A tryptophan, with its broad, flat indole ring, is the most distinctive residue at this site on DNA mismatch repair protein MutT. Here a 92-residue helical minibinder is mutated against that target round by round, each variant being built on and compared with the best design so far, the incumbent. All structures and binding outcomes come from computational prediction, not measurement.

Target sequence: MSAKLPSFVRVVIQNEKRELLVIFEKKWNCWVFPGGKIEPNETPLEAAKREVFEETNLIIEDSEIVAEQAFDTKNQGRMGYLVKANKYSGEIKIKELDKITDIKFKQIDYDFAVNRLFYPIIFEAD

Starting binder: MSEIAKRLLEVIKENKDEIKEISKKYGVPFVDLVVIFFAMPDERIKIFKKDLDELSKIAKEKGKSLVDVVAPVLGLDEEDIFELNEIVREIE

Backbone model:
Amino acid sequence: MSAKLPSFVRVVIQNEKRELLVIFEKKWNCWVFPGGKIEPNETPLEAAKREVFEETNLIIEDSEIVAEQAFDTKNQGRMGYLVKANKYSGEIKIKELDKITDIKFKQIDYDFAVNRLFYPIIFEAD
Amino acid sequence: MSEIAKRLLEVIKENKDEIKEISKKYGVPFVDLVVIFFAMPDERIKIFKKDLDELSKIAKEKGKSLVDVVAPVLGLDEEDIFELNEIVREIE
């Protein structure tokens, strides 16, 4: 393991019905927001765009950081970012079939999800 | 001793009695709780403790460890968890 755990992003994508986009990860057997580790030389917004495209085939066209949390005062500088996609395009496709078994918009309370953004147990698994 | 190992040891020294109590009450391995306390911000640890009954129930229903249930929130992957667990077992 490296001396420092990497920062990460989670991405909120909402449709016109106010449903939130979630992916079902095989490893965790649960629904989570799209996202992942921020790569070296990558901003949180760049990581959000890359992870969403890799995981869902959607293209973020406009986004903003809506929450930040220091996750690692003990390891210096590890951050979790919540990114909201204000505009996106494309058609959902599962591109990482070895990791992701489903992608869908689910009716989830947006304010509850944001307040609990780091607890995937809020999203009931099928 | 690595920097991560030193920080994991600090978590143990600071929280050992509380982690033992949680481990006994919820049947969660001590090692798993050390990793969670290490990776989670202090303010989120308070919420984690409040939600322990619910989190423990979900872990049991899914046949997963508690750390696996919360790992996506912590930004940890499977390899991160494995390596952290091994370090904790060596220093505890």
């Amino acid at each position: 393991m490296s001396a420092k755990l990497p920062s990460f992003v989670r991405v909120v994508i909402q449709n016109e019905k106010r449903e939130l986009l979630v992916i079902f990860e095989k490893k965790w057997n649960c629904w989570v927001f799209p996202g992942g580790k921020i790569e070296p030389n990558e901003t949180p917004l760049e990581a959000a765009k890359r992870e969403v495209f890799e995981e869902t085939n959607l293209i973020i066209e406009d986004s903003e950081i809506v929450a930040e949390q220091a996750f690692d005062t003990k390891n210096q500088g590890r951050m979790g970012y919540l990114v909201k996609a204000n505009k996106y395009s494309g058609e959902i496709k599962i591109k990482e079939l070895d990791k992701i078994t489903d992608i869908k918009f689910k009716q989830i309370d947006y304010d509850f999800a944001v307040n609990r953004l780091f607890y995937p147990i809020i999203f009931e698994a099928d | 001793m690595s920097e991560i190992a030193k920080r994991l040891l600090e978590v143990i020294k600071e929280n050992k009695d509380e982690i033992k109590e949680i481990s006994k009450k919820y049947g969660v391995p001590f090692v798993d709780l050390v990793v969670i306390f290490f990776a989670m911000p202090d303010e989120r640890i308070k919420i984690f403790k409040k939600d322990l009954d619910e989190l423990s129930k979900i872990a049991k229903e899914k046949g997963k460890s508690l750390v696996d249930v919360v790992a996506p929130v912590l930004g940890l992957d499977e390899e991160d968890i494995f390596e952290l667990n091994e370090i904790v077992r060596e220093i505890e």

Round 1 applies R44M and K64I to the binder, and the modelled interface improves greatly. The starting design cannot be placed reliably on the target, but this one can. M44, in helix 3, rests against target F71, while loop residue I64 only grazes target W28 and N29. Methionine plausibly suits an aromatic neighbor better than charged arginine does, though the two mutations are not separated. Both carry forward.

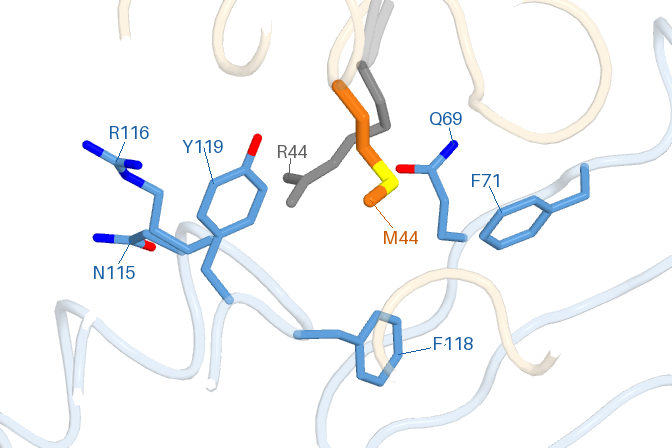
R44M near target F71 and F118, with the old side chain gray, the new one orange and target residues blue. These views use one predicted model apiece and draw its polar contacts as dashes; the text follows the consensus of the predictions, so the two can differ.

Round 2 pairs I47L with P72L, which is computed to be strongly unfavorable. Binder I47 lay against target Y119, whereas leucine finds no lasting partner. L72 keeps proline's backbone hydrogen bond to target R10 and its packing on W28 and V32. Elsewhere, binder I81 loses target W28 and binder I58 gains target F123. Either mutation could be responsible.

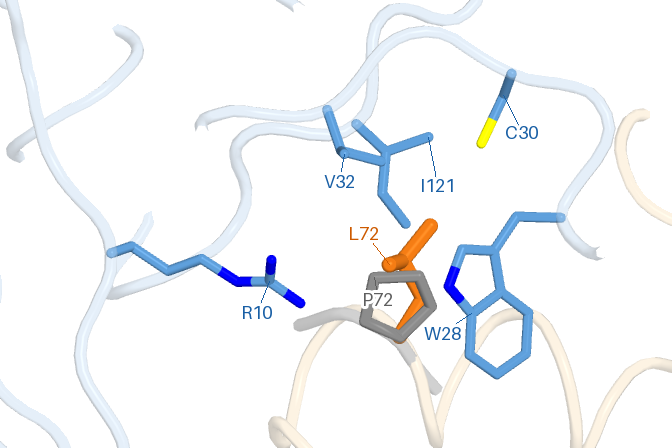
P72L beside target R10, W28 and V32.

In round 3, M40D, P72F and G75R go in, and the modelled interface deteriorates sharply. No dependable binding arrangement remains. Binder M40 had only brushed the target, but the backbones of P72 and G75 bonded to target R10 and R78, respectively. Proline and glycine have unusual backbone preferences, so replacing them may distort this stretch.

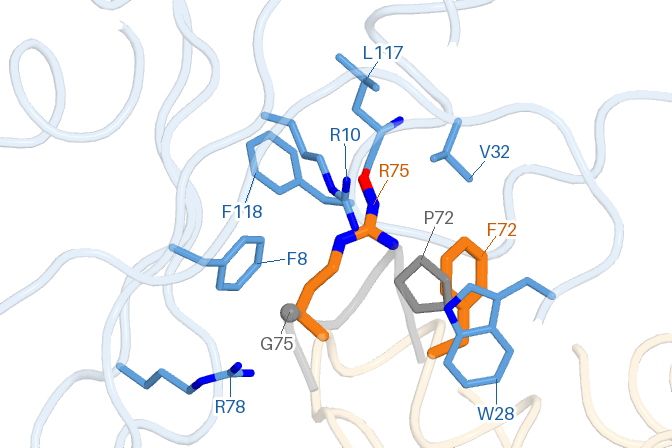
P72F and G75R with target R10, W28 and R78.

Round 4 tries L74K alone, and it is computed to be highly unfavorable. The leucine packed against target F71 and bonded through its backbone to target R78. With lysine, the binder has no settled position, probably because a charge fits poorly between an aromatic ring and an arginine.

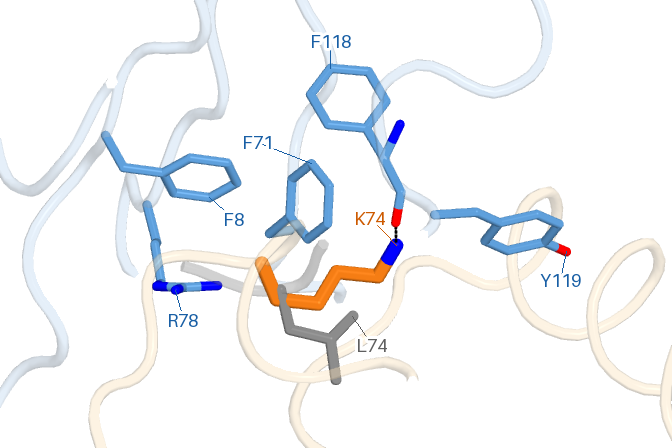
L74K among target F8, F71 and R78.

With D51E in round 5, the modelled interface improves markedly. Binder D51 formed a salt bridge with target R116; E51 instead lies against target L117. The binder shifts, bringing its I47 onto target F118 and its L55 onto L117, while its K62 loses a hydrogen bond to the backbone of target N29. Giving up the salt bridge may let helix 3 settle onto this hydrophobic patch. This variant becomes the incumbent.

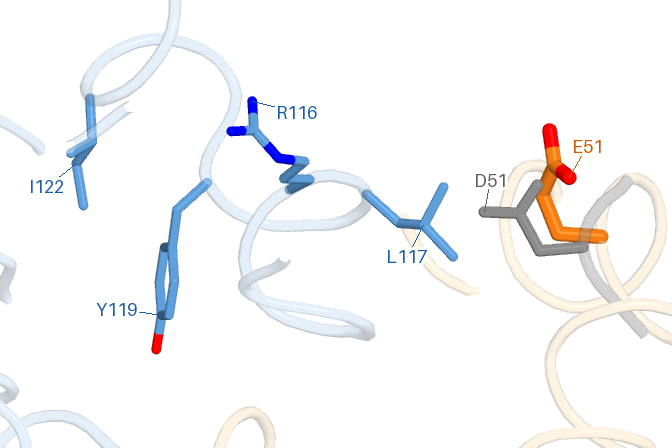
D51E beside target R116 and L117.

Round 6 combines R7H, L55I and V73Y, a set computed to be unfavorable. Binder position 7 moves its hydrogen bond from target N75 to the backbone of target K74, and I55 still meets target L117. Y73 keeps valine's contacts with target F118 and Y119 and adds V114 and N115, but binder I47 loses F118. The bulky tyrosine may crowd that patch.

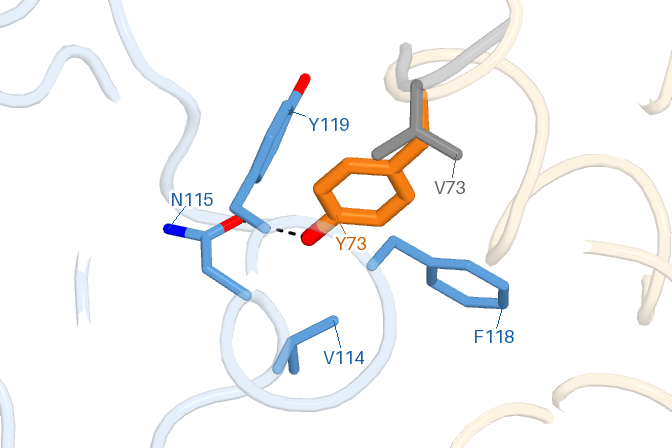
V73Y with target V114, N115, F118 and Y119.

Round 7 introduces M44P, and the modelled interface deteriorates severely. Methionine reached both target F71 and F118; proline keeps F118 but trades F71 for Q69. Its short ring probably cannot span the two aromatics, and it may also strain helix 3.

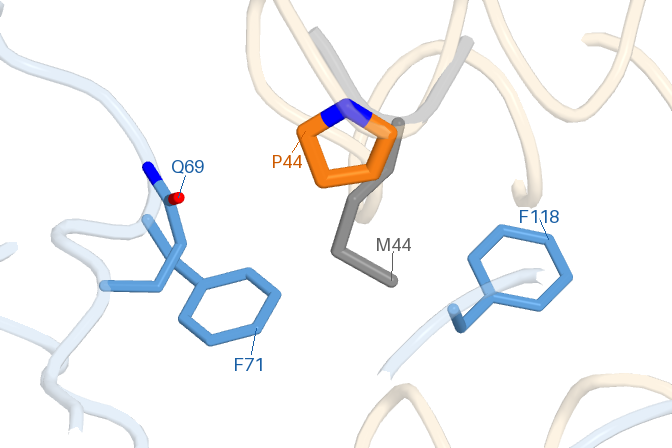
M44P near target Q69, F71 and F118.

G75N and D80S, in round 8, are computed to be very unfavorable, leaving the binder's placement uncertain. G75 had bonded to target R78, while D80 packed on target L5 and formed a salt bridge with target K37. Losing either glycine's flexibility or aspartate's charge could explain this.

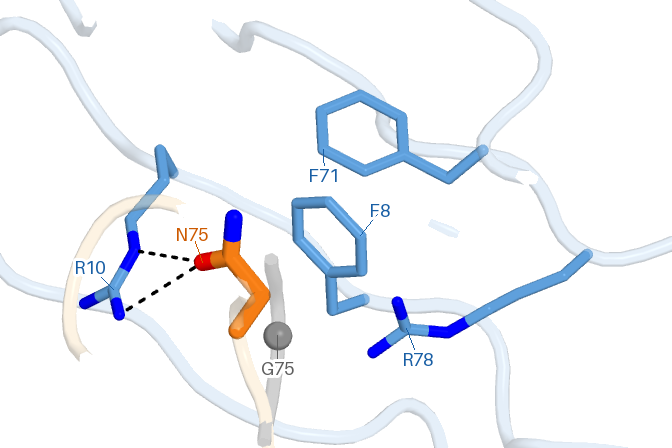
G75N near target F8, R10 and R78.

Round 9 brings E51S, I64V and L74V, and the modelled interface improves. S51 still meets target L117, so that contact needs neither glutamate's length nor its charge. V64 only skims target W28, where isoleucine had come to pack, and V74 preserves leucine's contacts with target F71 and R78. Binder R7 gains a hydrogen bond to target Q76. No single mutation can claim the gain, and all three join the incumbent.

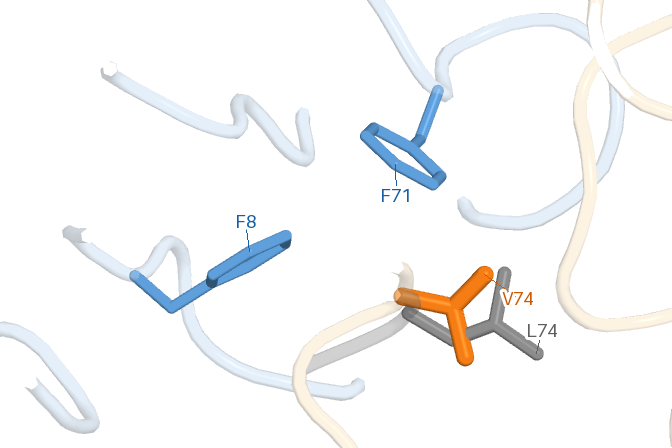
L74V beside target F8 and F71.

After E54Q in round 10, the modelled interface is essentially unchanged. Both side chains merely brush target A113 and L117, suggesting that the negative charge matters little. Binder L55 gains target F118 while binder R7 loses target Q76. The incumbent keeps E54.

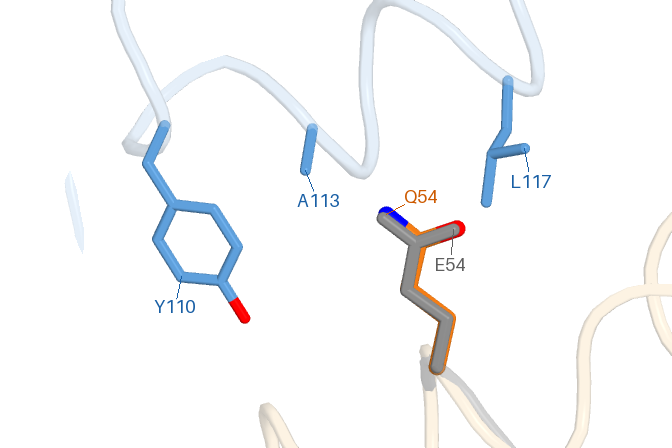
E54Q near target Y110, A113 and L117.

Round 11 tests D42P, V73L and V74I, together computed to be strongly unfavorable. Position 42 has no stable target contact either way, and I74 retains valine's partners. L73 keeps target F118 but exchanges Y119 for I121 and I122. The binder shifts, and its M40, E43 and I47 lose packing on target F118, Q69 and L117, respectively. The longer leucine may lever helix 3 away, though it is not tested alone.

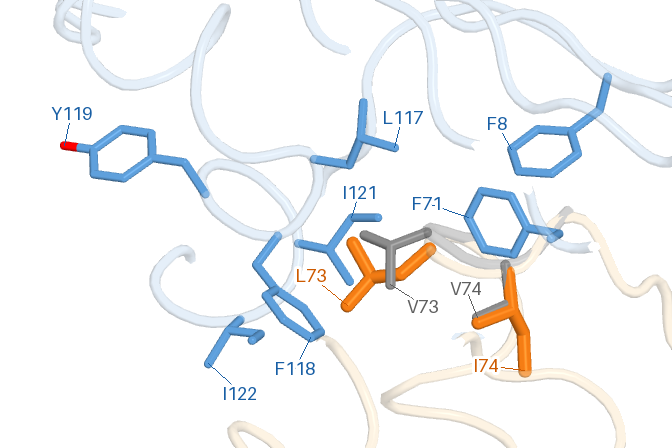
V73L and V74I among target F71, F118, Y119 and I122.

Under F37L and A71G in round 12, the modelled interface deteriorates substantially. Neither residue at binder position 37 steadily touches the target, so any effect there may act through the fold. A71 rested on target W28, which glycine hardly reaches, and binder D80 loses target L5. Glycine also tends to loosen helices.

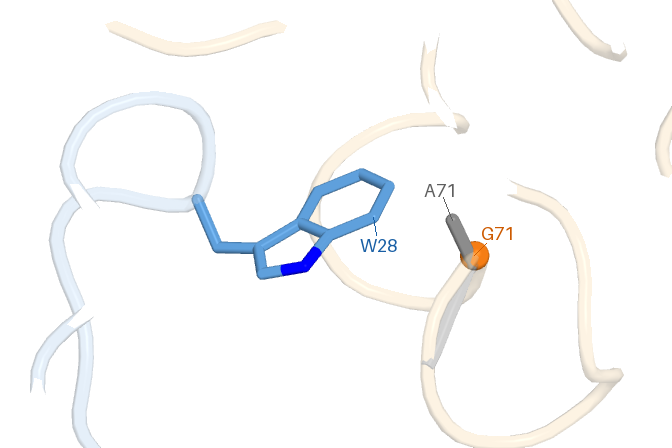
A71G beside target W28.

Round 13 makes I4V and E54K, and the result is computed to be highly unfavorable. Binder I4 packed on target A3, which the shorter valine only grazes, and K54 gives up glutamate's faint contacts. Binder M40 loses target F118, and hydrogen bonds to target Q69 and Q76 disappear. New contacts with target N29 and K74 apparently do not compensate.

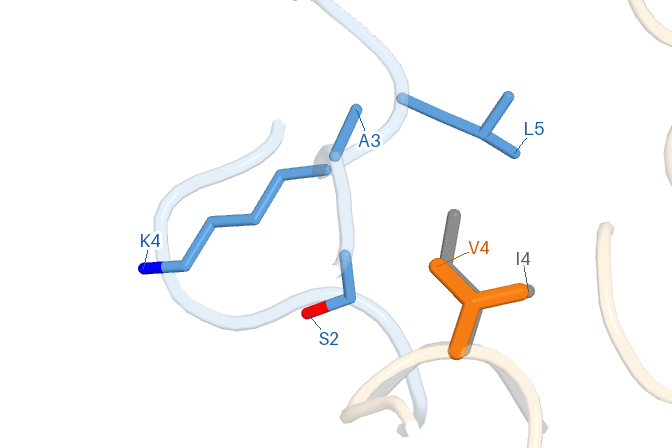
I4V near target S2, A3 and L5.

In round 14, the mutation is I58M, and the modelled interface deteriorates. Methionine keeps isoleucine's contact with target V114 and adds A113. Binder E10 gains a salt bridge to target K74, while binder R7 loses target Q76. These contacts do not clearly explain the decline.

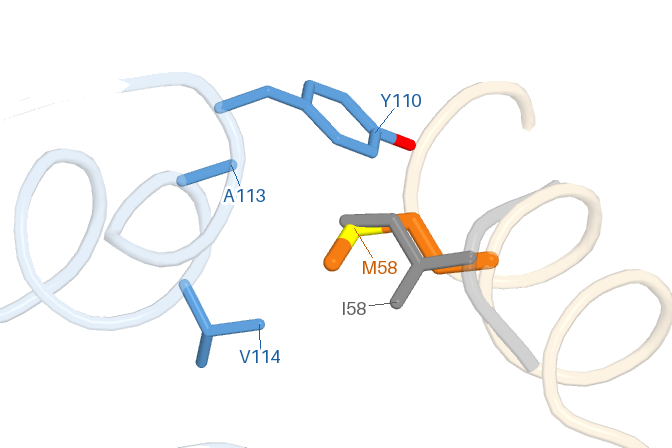
I58M with target Y110, A113 and V114.

Round 15 couples E43W with V73E, and the modelled interface deteriorates steeply. W43 maintains glutamate's hydrogen bonding and packing with target Q69. E73 holds target F118 but loses Y119, and the bond to target Q76 goes too. A carboxylate against aromatic rings is a likely cost, although the tryptophan may contribute.

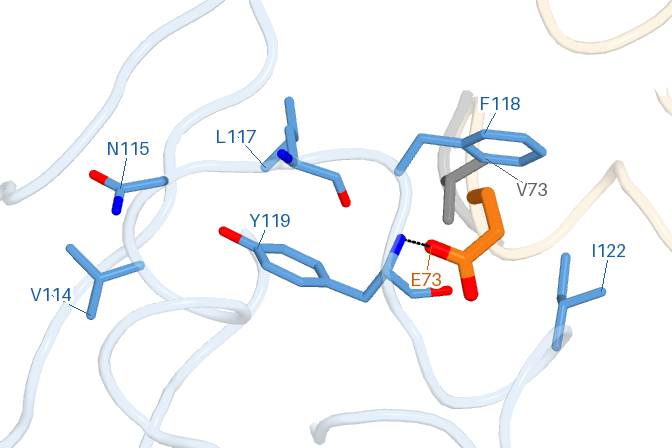
V73E beside target F118 and Y119.

R7L and D80E, in round 16, are computed to be unfavorable. Leucine cannot make arginine's hydrogen bond to target Q76 and only skims target K74 and N75. E80 retains target L5 and K37 and adds M1, but binder E43 parts from target Q69. The lost polar contacts may outweigh the added packing.

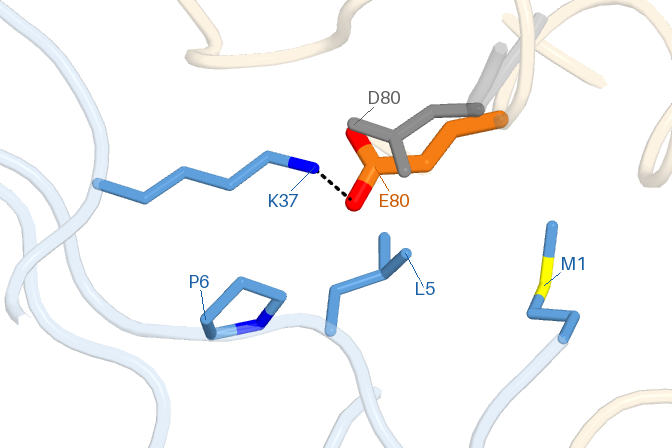
D80E with target M1, L5 and K37.

The best design overall is the round 9 incumbent, carrying R44M, D51S, K64I followed by I64V, and L74V. Its modelled interface is confidently placed and greatly improved over the start.

Final binder: MSEIAKRLLEVIKENKDEIKEISKKYGVPFVDLVVIFFAMPDEMIKIFKKSLDELSKIAKEKGVSLVDVVAPVVGLDEEDIFELNEIVREIE

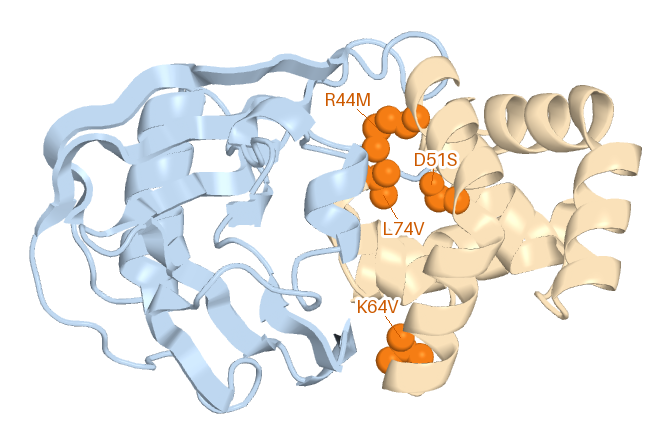
The final complex, with the target pale blue, the binder pale orange and side chains that differ from the start as orange spheres.

Against this target, the predictions favor a hydrophobic face on binder helix 3: methionine at 44 spanning target F71 and F118, with I47, L55 and I58 covering target F118, L117 and V114. At binder position 51, they prefer serine or glutamate against target L117 to aspartate paired with target R116.

Along helix 4 and the following loop, they favor compact, uncharged residues: A71 and P72 on target W28, V73 on target F118 and Y119, valine or leucine at 74 on target F71, and glycine at 75. This stretch also offers its backbone to target R10 and R78. Around it, the preferred design pairs binder D77 and D80 with target K37, binder K62 with target D111, binder E43 with target Q69 and binder R7 with target Q76.

The clearest things to avoid, by prediction, are lysine at binder position 74, proline at 44 and, less severely, methionine at 58. Replacements at 71, 72, 73, 75 and 80 also fare poorly, though only ever alongside other mutations. Extra contacts alone do not reliably improve the modelled interface.